# A nanobody against a Gluconacetobacter ArsR family regulator

The starting design was a nanobody (VHH) modelled against a stretch of helices and loops on its target, an ArsR family transcriptional regulator from Gluconacetobacter. All structures and binding effects described here were computed, and none was measured at the bench.

Target sequence: MARVECGYAHPDEETVSLEAIFHALSDPYRLRIVRALAASAVPMNCGDLSFGRPKSSMSHHFRILRASGVLHTASQGVEHMNSLRREMLDRRFPGLMAAVLGEIGHSATTEASARPLTPA

Starting nanobody: QVQLVESGGGLVQAGGSLRLSCAASGITESLLLMAWYRQDPGKQRALVARITGNGGIYYDDSVKGRFTISRDNAKNTVHLQMNSLKPEDTAVYYCNAVGEESLRSYWGQGTQVTVSS

Predicted starting complex, target first:
Amino acid sequence: MARVECGYAHPDEETVSLEAIFHALSDPYRLRIVRALAASAVPMNCGDLSFGRPKSSMSHHFRILRASGVLHTASQGVEHMNSLRREMLDRRFPGLMAAVLGEIGHSATTEASARPLTPA
Amino acid sequence: QVQLVESGGGLVQAGGSLRLSCAASGITESLLLMAWYRQDPGKQRALVARITGNGGIYYDDSVKGRFTISRDNAKNTVHLQMNSLKPEDTAVYYCNAVGEESLRSYWGQGTQVTVSS
Repeated sequence: MARVECGYAHPDEETVSLEAIFHALSDPYRLRIVRALAASAVPMNCGDLSFGRPKSSMSHHFRILRASGVLHTASQGVEHMNSLRREMLDRRFPGLMAAVLGEIGHSATTEASARPLTPA
Repeated sequence: QVQLVESGGGLVQAGGSLRLSCAASGITESLLLMAWYRQDPGKQRALVARITGNGGIYYDDSVKGRFTISRDNAKNTVHLQMNSLKPEDTAVYYCNAVGEESLRSYWGQGTQVTVSS
């Protein structure tokens, strides 16, 4: 899927590389963002993901995460909502995100908990 | 140690209302978010509504316009006002909280909501 929305560019699934993902995840703050998004199960705005950092330092990290294919940002009105491209990542790199998030050996409760009650 | 205590569940007729409350105690950190999940027998828990520390709100489509989530940040308390209840809303409802620093997920014991037709 082409992922250009309101000034945010996201790589096509085919161009996402394991090397770029490892680079994006090699930072404590970026890992914290990924873990928070996984724990939320639904998108979060940038303010929810600041963890006390100034806005000027945040944009750099969000850009790296988007460029790697890990993060999706959509502008909906005045809000910028961030989510994991989890479904794509699981398709391209089976088991990778589960290992990153410490989910190996756990039930599927986390993934099912992220699903809406009604079908789309 | 963080503990979440739910209240406000019970039996109600279709079209009625309930207000669920959940108080988080033992808090040593700010909470990133609080949420309400539901669980049907034999199914995994499903997110109903979530509110973040900055007030970002999410509702599942099946409850939009009928349920309202709110949070009292001073008391680490979250509420779910459930209006126009339907028999399909019958489930065990769980409170969830995530620590901002630890990113640990905490769960309440669950409270039964039963909507009779």

Residues are numbered sequentially along each chain, without an antibody numbering scheme.

In CDR1, the nanobody's Leu32 lay against target Ala36, Met44 and Phe51, and Leu33 against target Ser40. In CDR2, Arg50, Thr52 and Asn54 made hydrogen bonds along the target from Ser40 to Asp48, while Tyr58 rested on target Val42. CDR3 met a target helix, with Leu103 against its Arg32, Arg35 and Ala36. The framework also touched target Val42 and Leu117.

Each variant was built on the best design so far, called the reference, and compared with it.

## Leu33→Phe

Swapping Leu33 for Phe in CDR1 made predicted binding stronger. The leucine had touched only target Ser40, whereas the ring covered Ala39 as well, and the pose shifted. Such small target residues probably left room for a broader side chain to bury more surface. This variant became the reference.

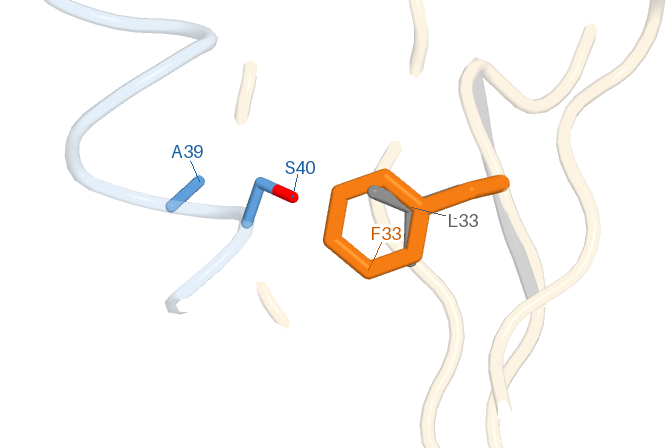
Leu33→Phe beside target Ala39 and Ser40, with the old binder laid onto the new pose, the old side chain gray, the new one orange and target residues blue. Throughout, dashed lines are the polar contacts of just the one model drawn; only those that persist from model to model count as bonds in the text.

## Tyr58→Pro

Predicted binding was much weaker with Tyr58→Pro in CDR2. The tyrosine had rested on target Val42, but the variant could not be docked with confidence, so its contacts are unknown. Proline removes both the aromatic ring and a backbone hydrogen-bond donor, and may have distorted the strand.

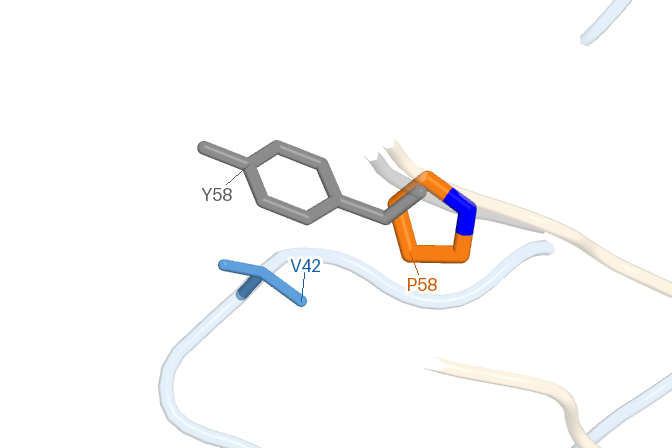
Tyr58→Pro near target Val42, with the variant laid onto the earlier design's pose.

## Leu32→His

Leu32→His in CDR1 gave far weaker predicted binding. Histidine still met target Met44 and Phe51 but lost Ala36, and the nanobody moved. A new salt bridge from its Arg50 to target Asp48 did not compensate. A polar ring was probably a poor match for this hydrophobic patch.

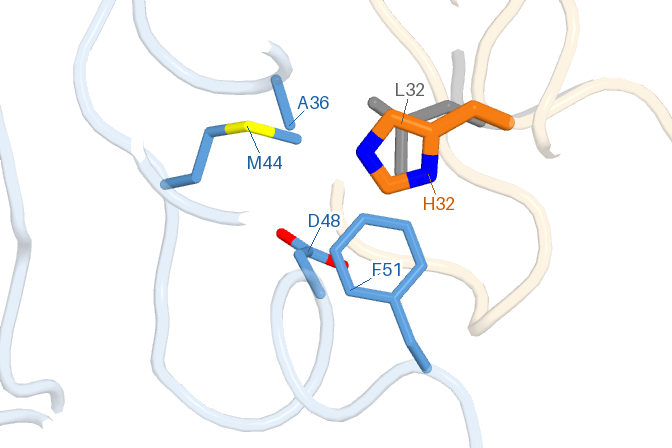
Leu32→His among target Ala36, Met44, Asp48 and Phe51.

## Asn54→Gly

With Asn54→Gly in CDR2, predicted binding stayed about the same. The asparagine's hydrogen bond to the backbone of target Gly47 disappeared, and glycine only grazed Asp48. In the shifted pose, the framework's Arg38, Ala46 and Asp60 regained contact with target Leu117. Either the lost bond was worth little or these contacts offset it. The reference kept Asn54.

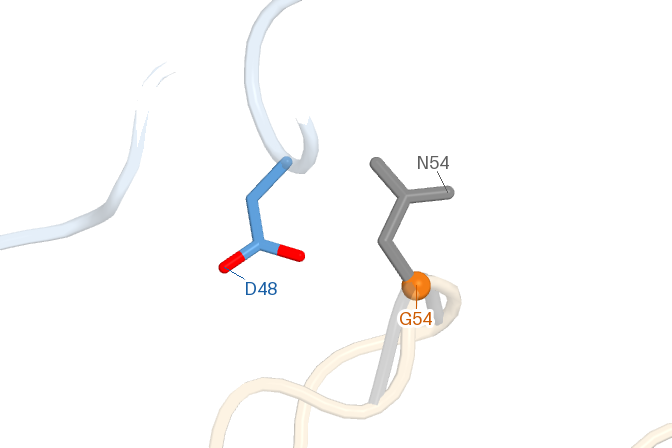
Asn54→Gly near target Asp48, with the old binder laid onto the new pose.

## Leu103→Phe

The CDR3 swap Leu103→Phe strengthened predicted binding. In the reference, leucine had reached target Arg35 and Ala36, and phenylalanine extended this to Arg32. The pose adjusted, and the nanobody's Glu100 formed a salt bridge with that same arginine. A flat ring can lie along arginine side chains while covering an alanine, which plausibly explains the gain. The new reference carried Phe33 and Phe103.

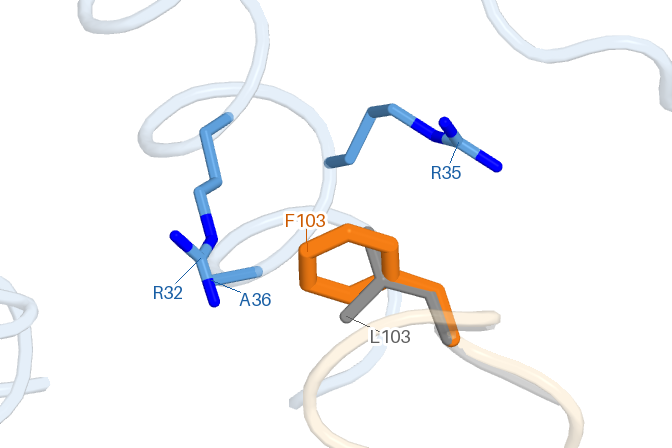
Leu103→Phe against target Arg32, Arg35 and Ala36, with the old binder laid onto the new pose.

## Glu100→Ile

Glu100→Ile in CDR3 left predicted binding essentially unchanged. The salt bridge to target Arg32 gave way to a hydrogen bond from the nanobody's backbone, and contact with target Phe51 persisted. The charge therefore seemed dispensable, perhaps because water competes for exposed ion pairs. Glu100 stayed.

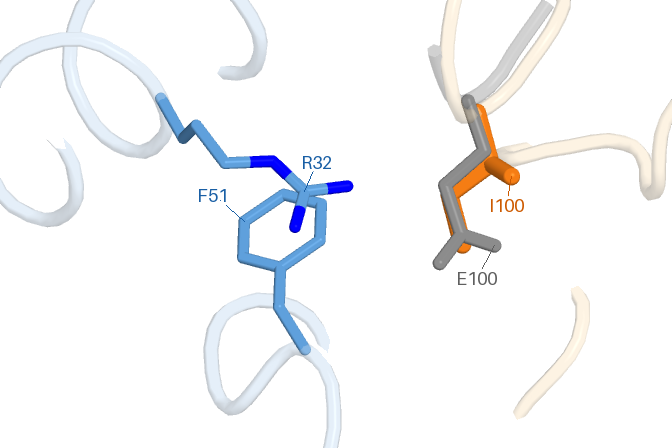
Glu100→Ile beside target Arg32 and Phe51.

## Asn54→Leu

Replacing Asn54 with Leu made no real difference to predicted binding. Leucine could not keep the hydrogen bond to the backbone of target Gly47 and only brushed Gly47 and Asp48. As with glycine, giving up that bond carried no evident cost, and the reference stood.

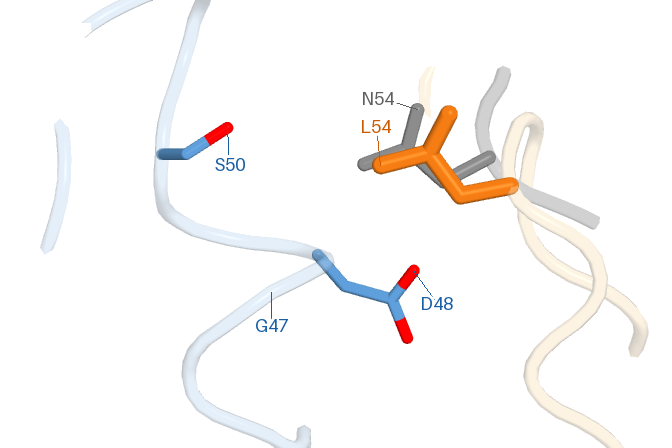
Asn54→Leu near target Gly47, Asp48 and Ser50.

## Tyr58→Trp and Phe103→Asp

Together, Tyr58→Trp and Phe103→Asp weakened predicted binding sharply. Tryptophan sat on target Val42 as tyrosine had. Aspartate kept only target Arg35, losing Arg32 and Ala36, and the pose changed. That lost coverage suggests the short, charged side chain was the larger problem, but the two swaps were not separated.

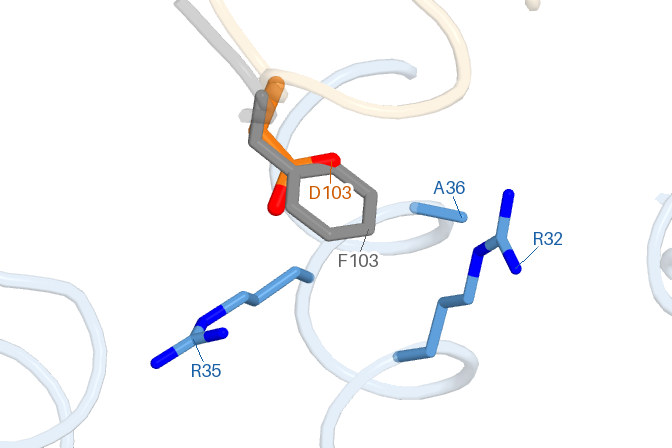
Phe103→Asp beside target Arg32, Arg35 and Ala36.

## Asn54→Tyr

Predicted binding held roughly level with Asn54→Tyr. The ring lay on target Gly47 and Asp48 in place of the hydrogen bond to Gly47, and the backbone of the nanobody's Gly56 gained a bond to Asp48. The exchange appeared to be an even one, and the swap was not carried forward.

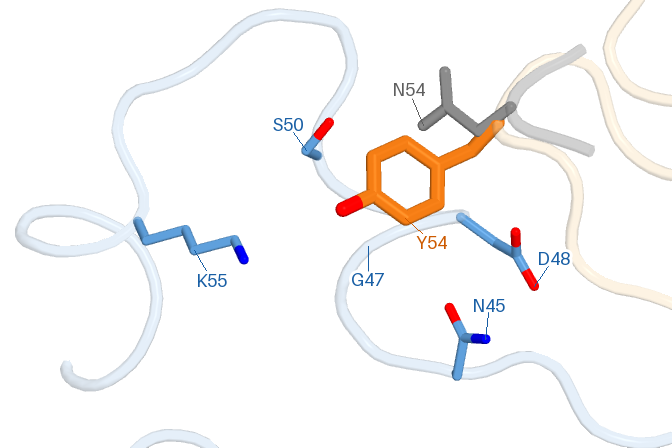
Asn54→Tyr with target Asn45, Gly47, Asp48 and Ser50.

## Asn54→Arg and Phe103→Val

Combining Asn54→Arg with Phe103→Val produced weaker predicted binding. Arginine retained the hydrogen bond to the backbone of target Gly47 and also lay against that residue. Valine still touched target Arg32, Arg35 and Ala36. As the pose moved, the nanobody's Val98 met target Ala39 and its Glu100 lost the salt bridge. Valine may have covered the helix less fully than a ring, though the result cannot be assigned to either swap alone.

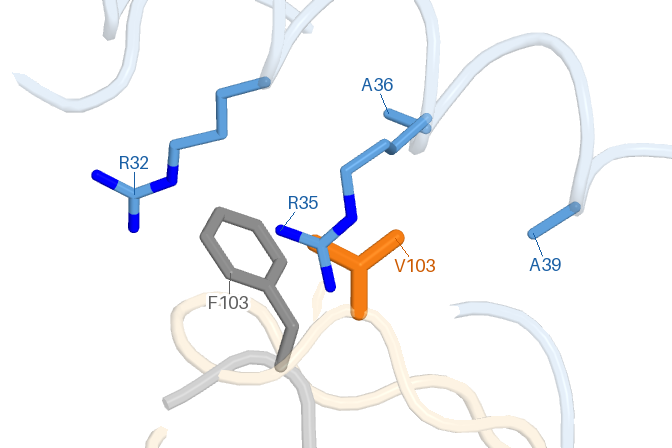
Phe103→Val beside target Arg32, Arg35, Ala36 and Ala39.

## Glu101→Gln

Glu101→Gln in CDR3 had no appreciable effect on predicted binding. Both side chains made only glancing contact with target Arg32, so the charge was probably too peripheral to matter. The reference was unchanged.

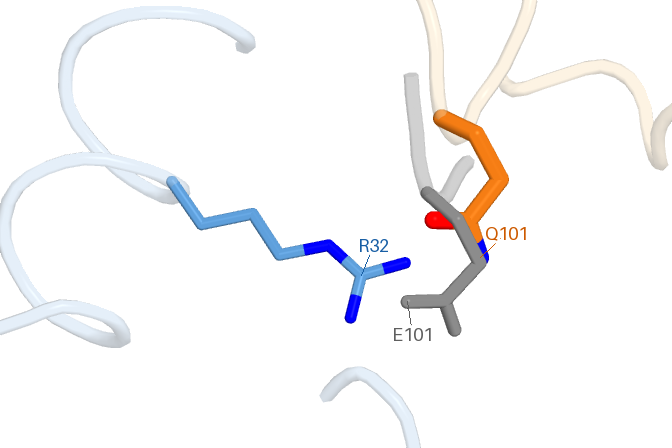
Glu101→Gln near target Arg32.

## Leu32→Tyr

Predicted binding became weaker with Leu32→Tyr. Tyrosine kept leucine's contacts with target Ala36, Met44 and Phe51 and added a hydrogen bond to the backbone of Asp48. Its neighbours, however, lost ground. The nanobody's Phe33 left target Ser40, and its Arg50 lost both target Val42 and the bond to the Pro43 backbone. The larger ring may have propped the two surfaces apart.

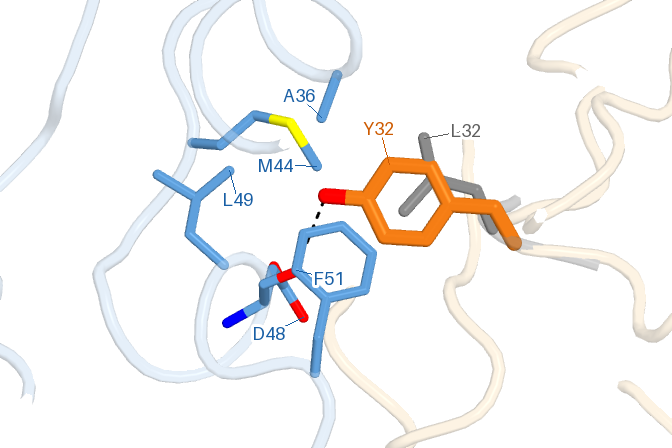
Leu32→Tyr among target Ala36, Met44, Asp48, Leu49 and Phe51.

## Phe103→Tyr

Adding a hydroxyl through Phe103→Tyr weakened predicted binding. The ring stayed on target Arg35 and Ala36 but came off Arg32, in a shifted pose that brought the nanobody's Asn54 against target Gly47. The hydroxyl may have been hard to accommodate where the plain ring had fitted.

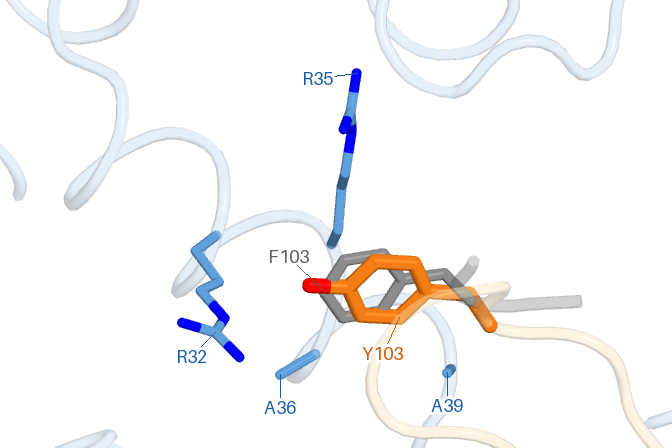
Phe103→Tyr beside target Arg32, Arg35, Ala36 and Ala39.

## Tyr58→Asp

The Tyr58→Asp variant was predicted to bind more weakly. Aspartate still touched target Val42, and after a change of pose the nanobody's Arg50 gained a hydrogen bond to that valine's backbone. The contacts alone do not explain the loss, but a small charged group is probably a poorer cover for valine than an aromatic ring.

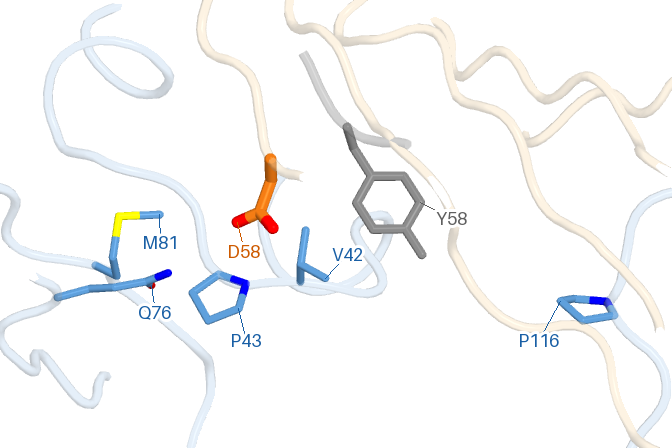
Tyr58→Asp with target Val42, Pro43, Gln76, Met81 and Pro116.

## Asn54→Arg and Gly56→Ser

Predicted binding grew stronger when Asn54→Arg was paired with Gly56→Ser in CDR2. Arginine preserved the hydrogen bond to the backbone of target Gly47 and added side-chain contact there. Where glycine had hardly reached target Asp48, serine formed hydrogen bonds to both Asn45 and Asp48. A small hydroxyl suits these polar partners, and the earlier tolerance at nanobody position 54 hints that serine mattered, but neither swap was tried alone. Both entered the reference.

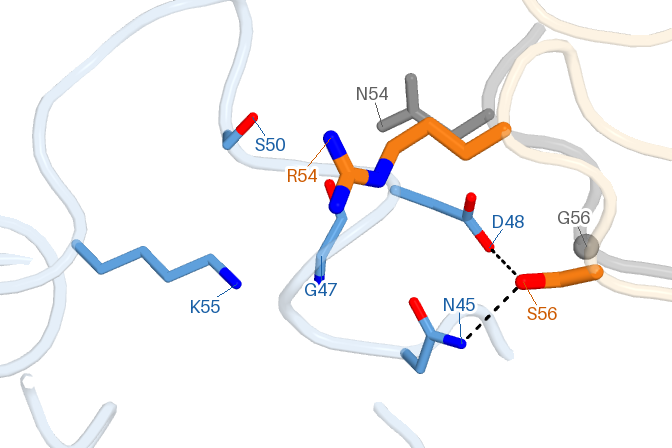
Asn54→Arg and Gly56→Ser with target Asn45, Gly47, Asp48 and Ser50.

## Phe103→Glu

Phe103→Glu led to much weaker predicted binding. Glutamate touched target Arg35 and formed a salt bridge with it, but gave up Arg32 and Ala36. The pose moved, and the backbone of the nanobody's Ser102 lost its hydrogen bond to Arg35. Despite the positive charge of this helix, an ion pair seemed a poor substitute for the surface the ring had buried.

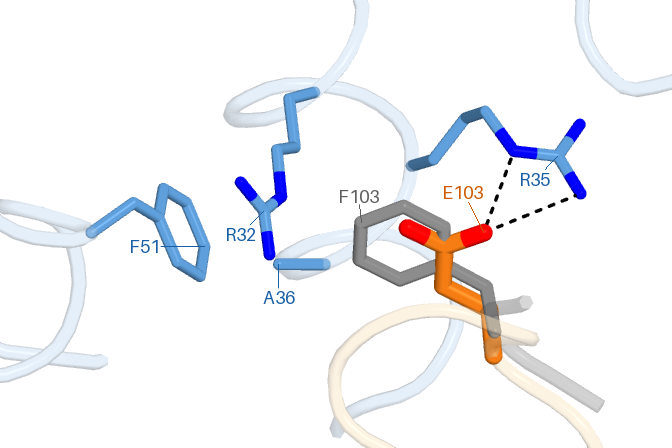
Phe103→Glu beside target Arg32, Arg35, Ala36 and Phe51.

## The final design

The best design overall carried Leu33→Phe, Asn54→Arg, Gly56→Ser and Leu103→Phe. Its predicted binding was far stronger than that of the starting nanobody, and its interface was modelled with confidence.

Final nanobody: QVQLVESGGGLVQAGGSLRLSCAASGITESLLFMAWYRQDPGKQRALVARITGRGSIYYDDSVKGRFTISRDNAKNTVHLQMNSLKPEDTAVYYCNAVGEESFRSYWGQGTQVTVSS

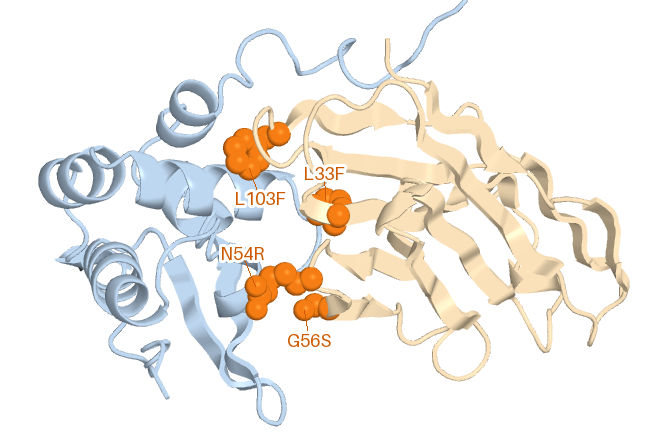
The whole final complex, with the target pale blue, the binder pale orange and the side chains that differ from the start as orange spheres.

## What this target wants from a binder

The predictions favored nonpolar side chains, each sized to its site, at three nanobody positions. Phe103 covered target Arg32, Arg35 and Ala36, and Phe33 covered target Ala39 and Ser40, both doing better than leucine. At position 32, leucine suited the target's Ala36, Met44 and Phe51 better than either polar ring.

Along the target's loops and Asp48, the favored arrangement was the nanobody's Tyr58 on target Val42, together with hydrogen bonds from its Arg50, Thr52, Arg54 and Ser56. Arg50 and Thr52 were never varied, and Arg54 and Ser56 improved predicted binding as a pair. Nanobody position 54 tolerated very different side chains, and neither Glu100 nor Glu101 appeared to need its charge.

The predictions argued against acidic side chains or tyrosine at nanobody position 103, histidine or tyrosine at 32, and proline or aspartate at 58. In these models, a new salt bridge or hydrogen bond did not make up for disturbed nonpolar packing.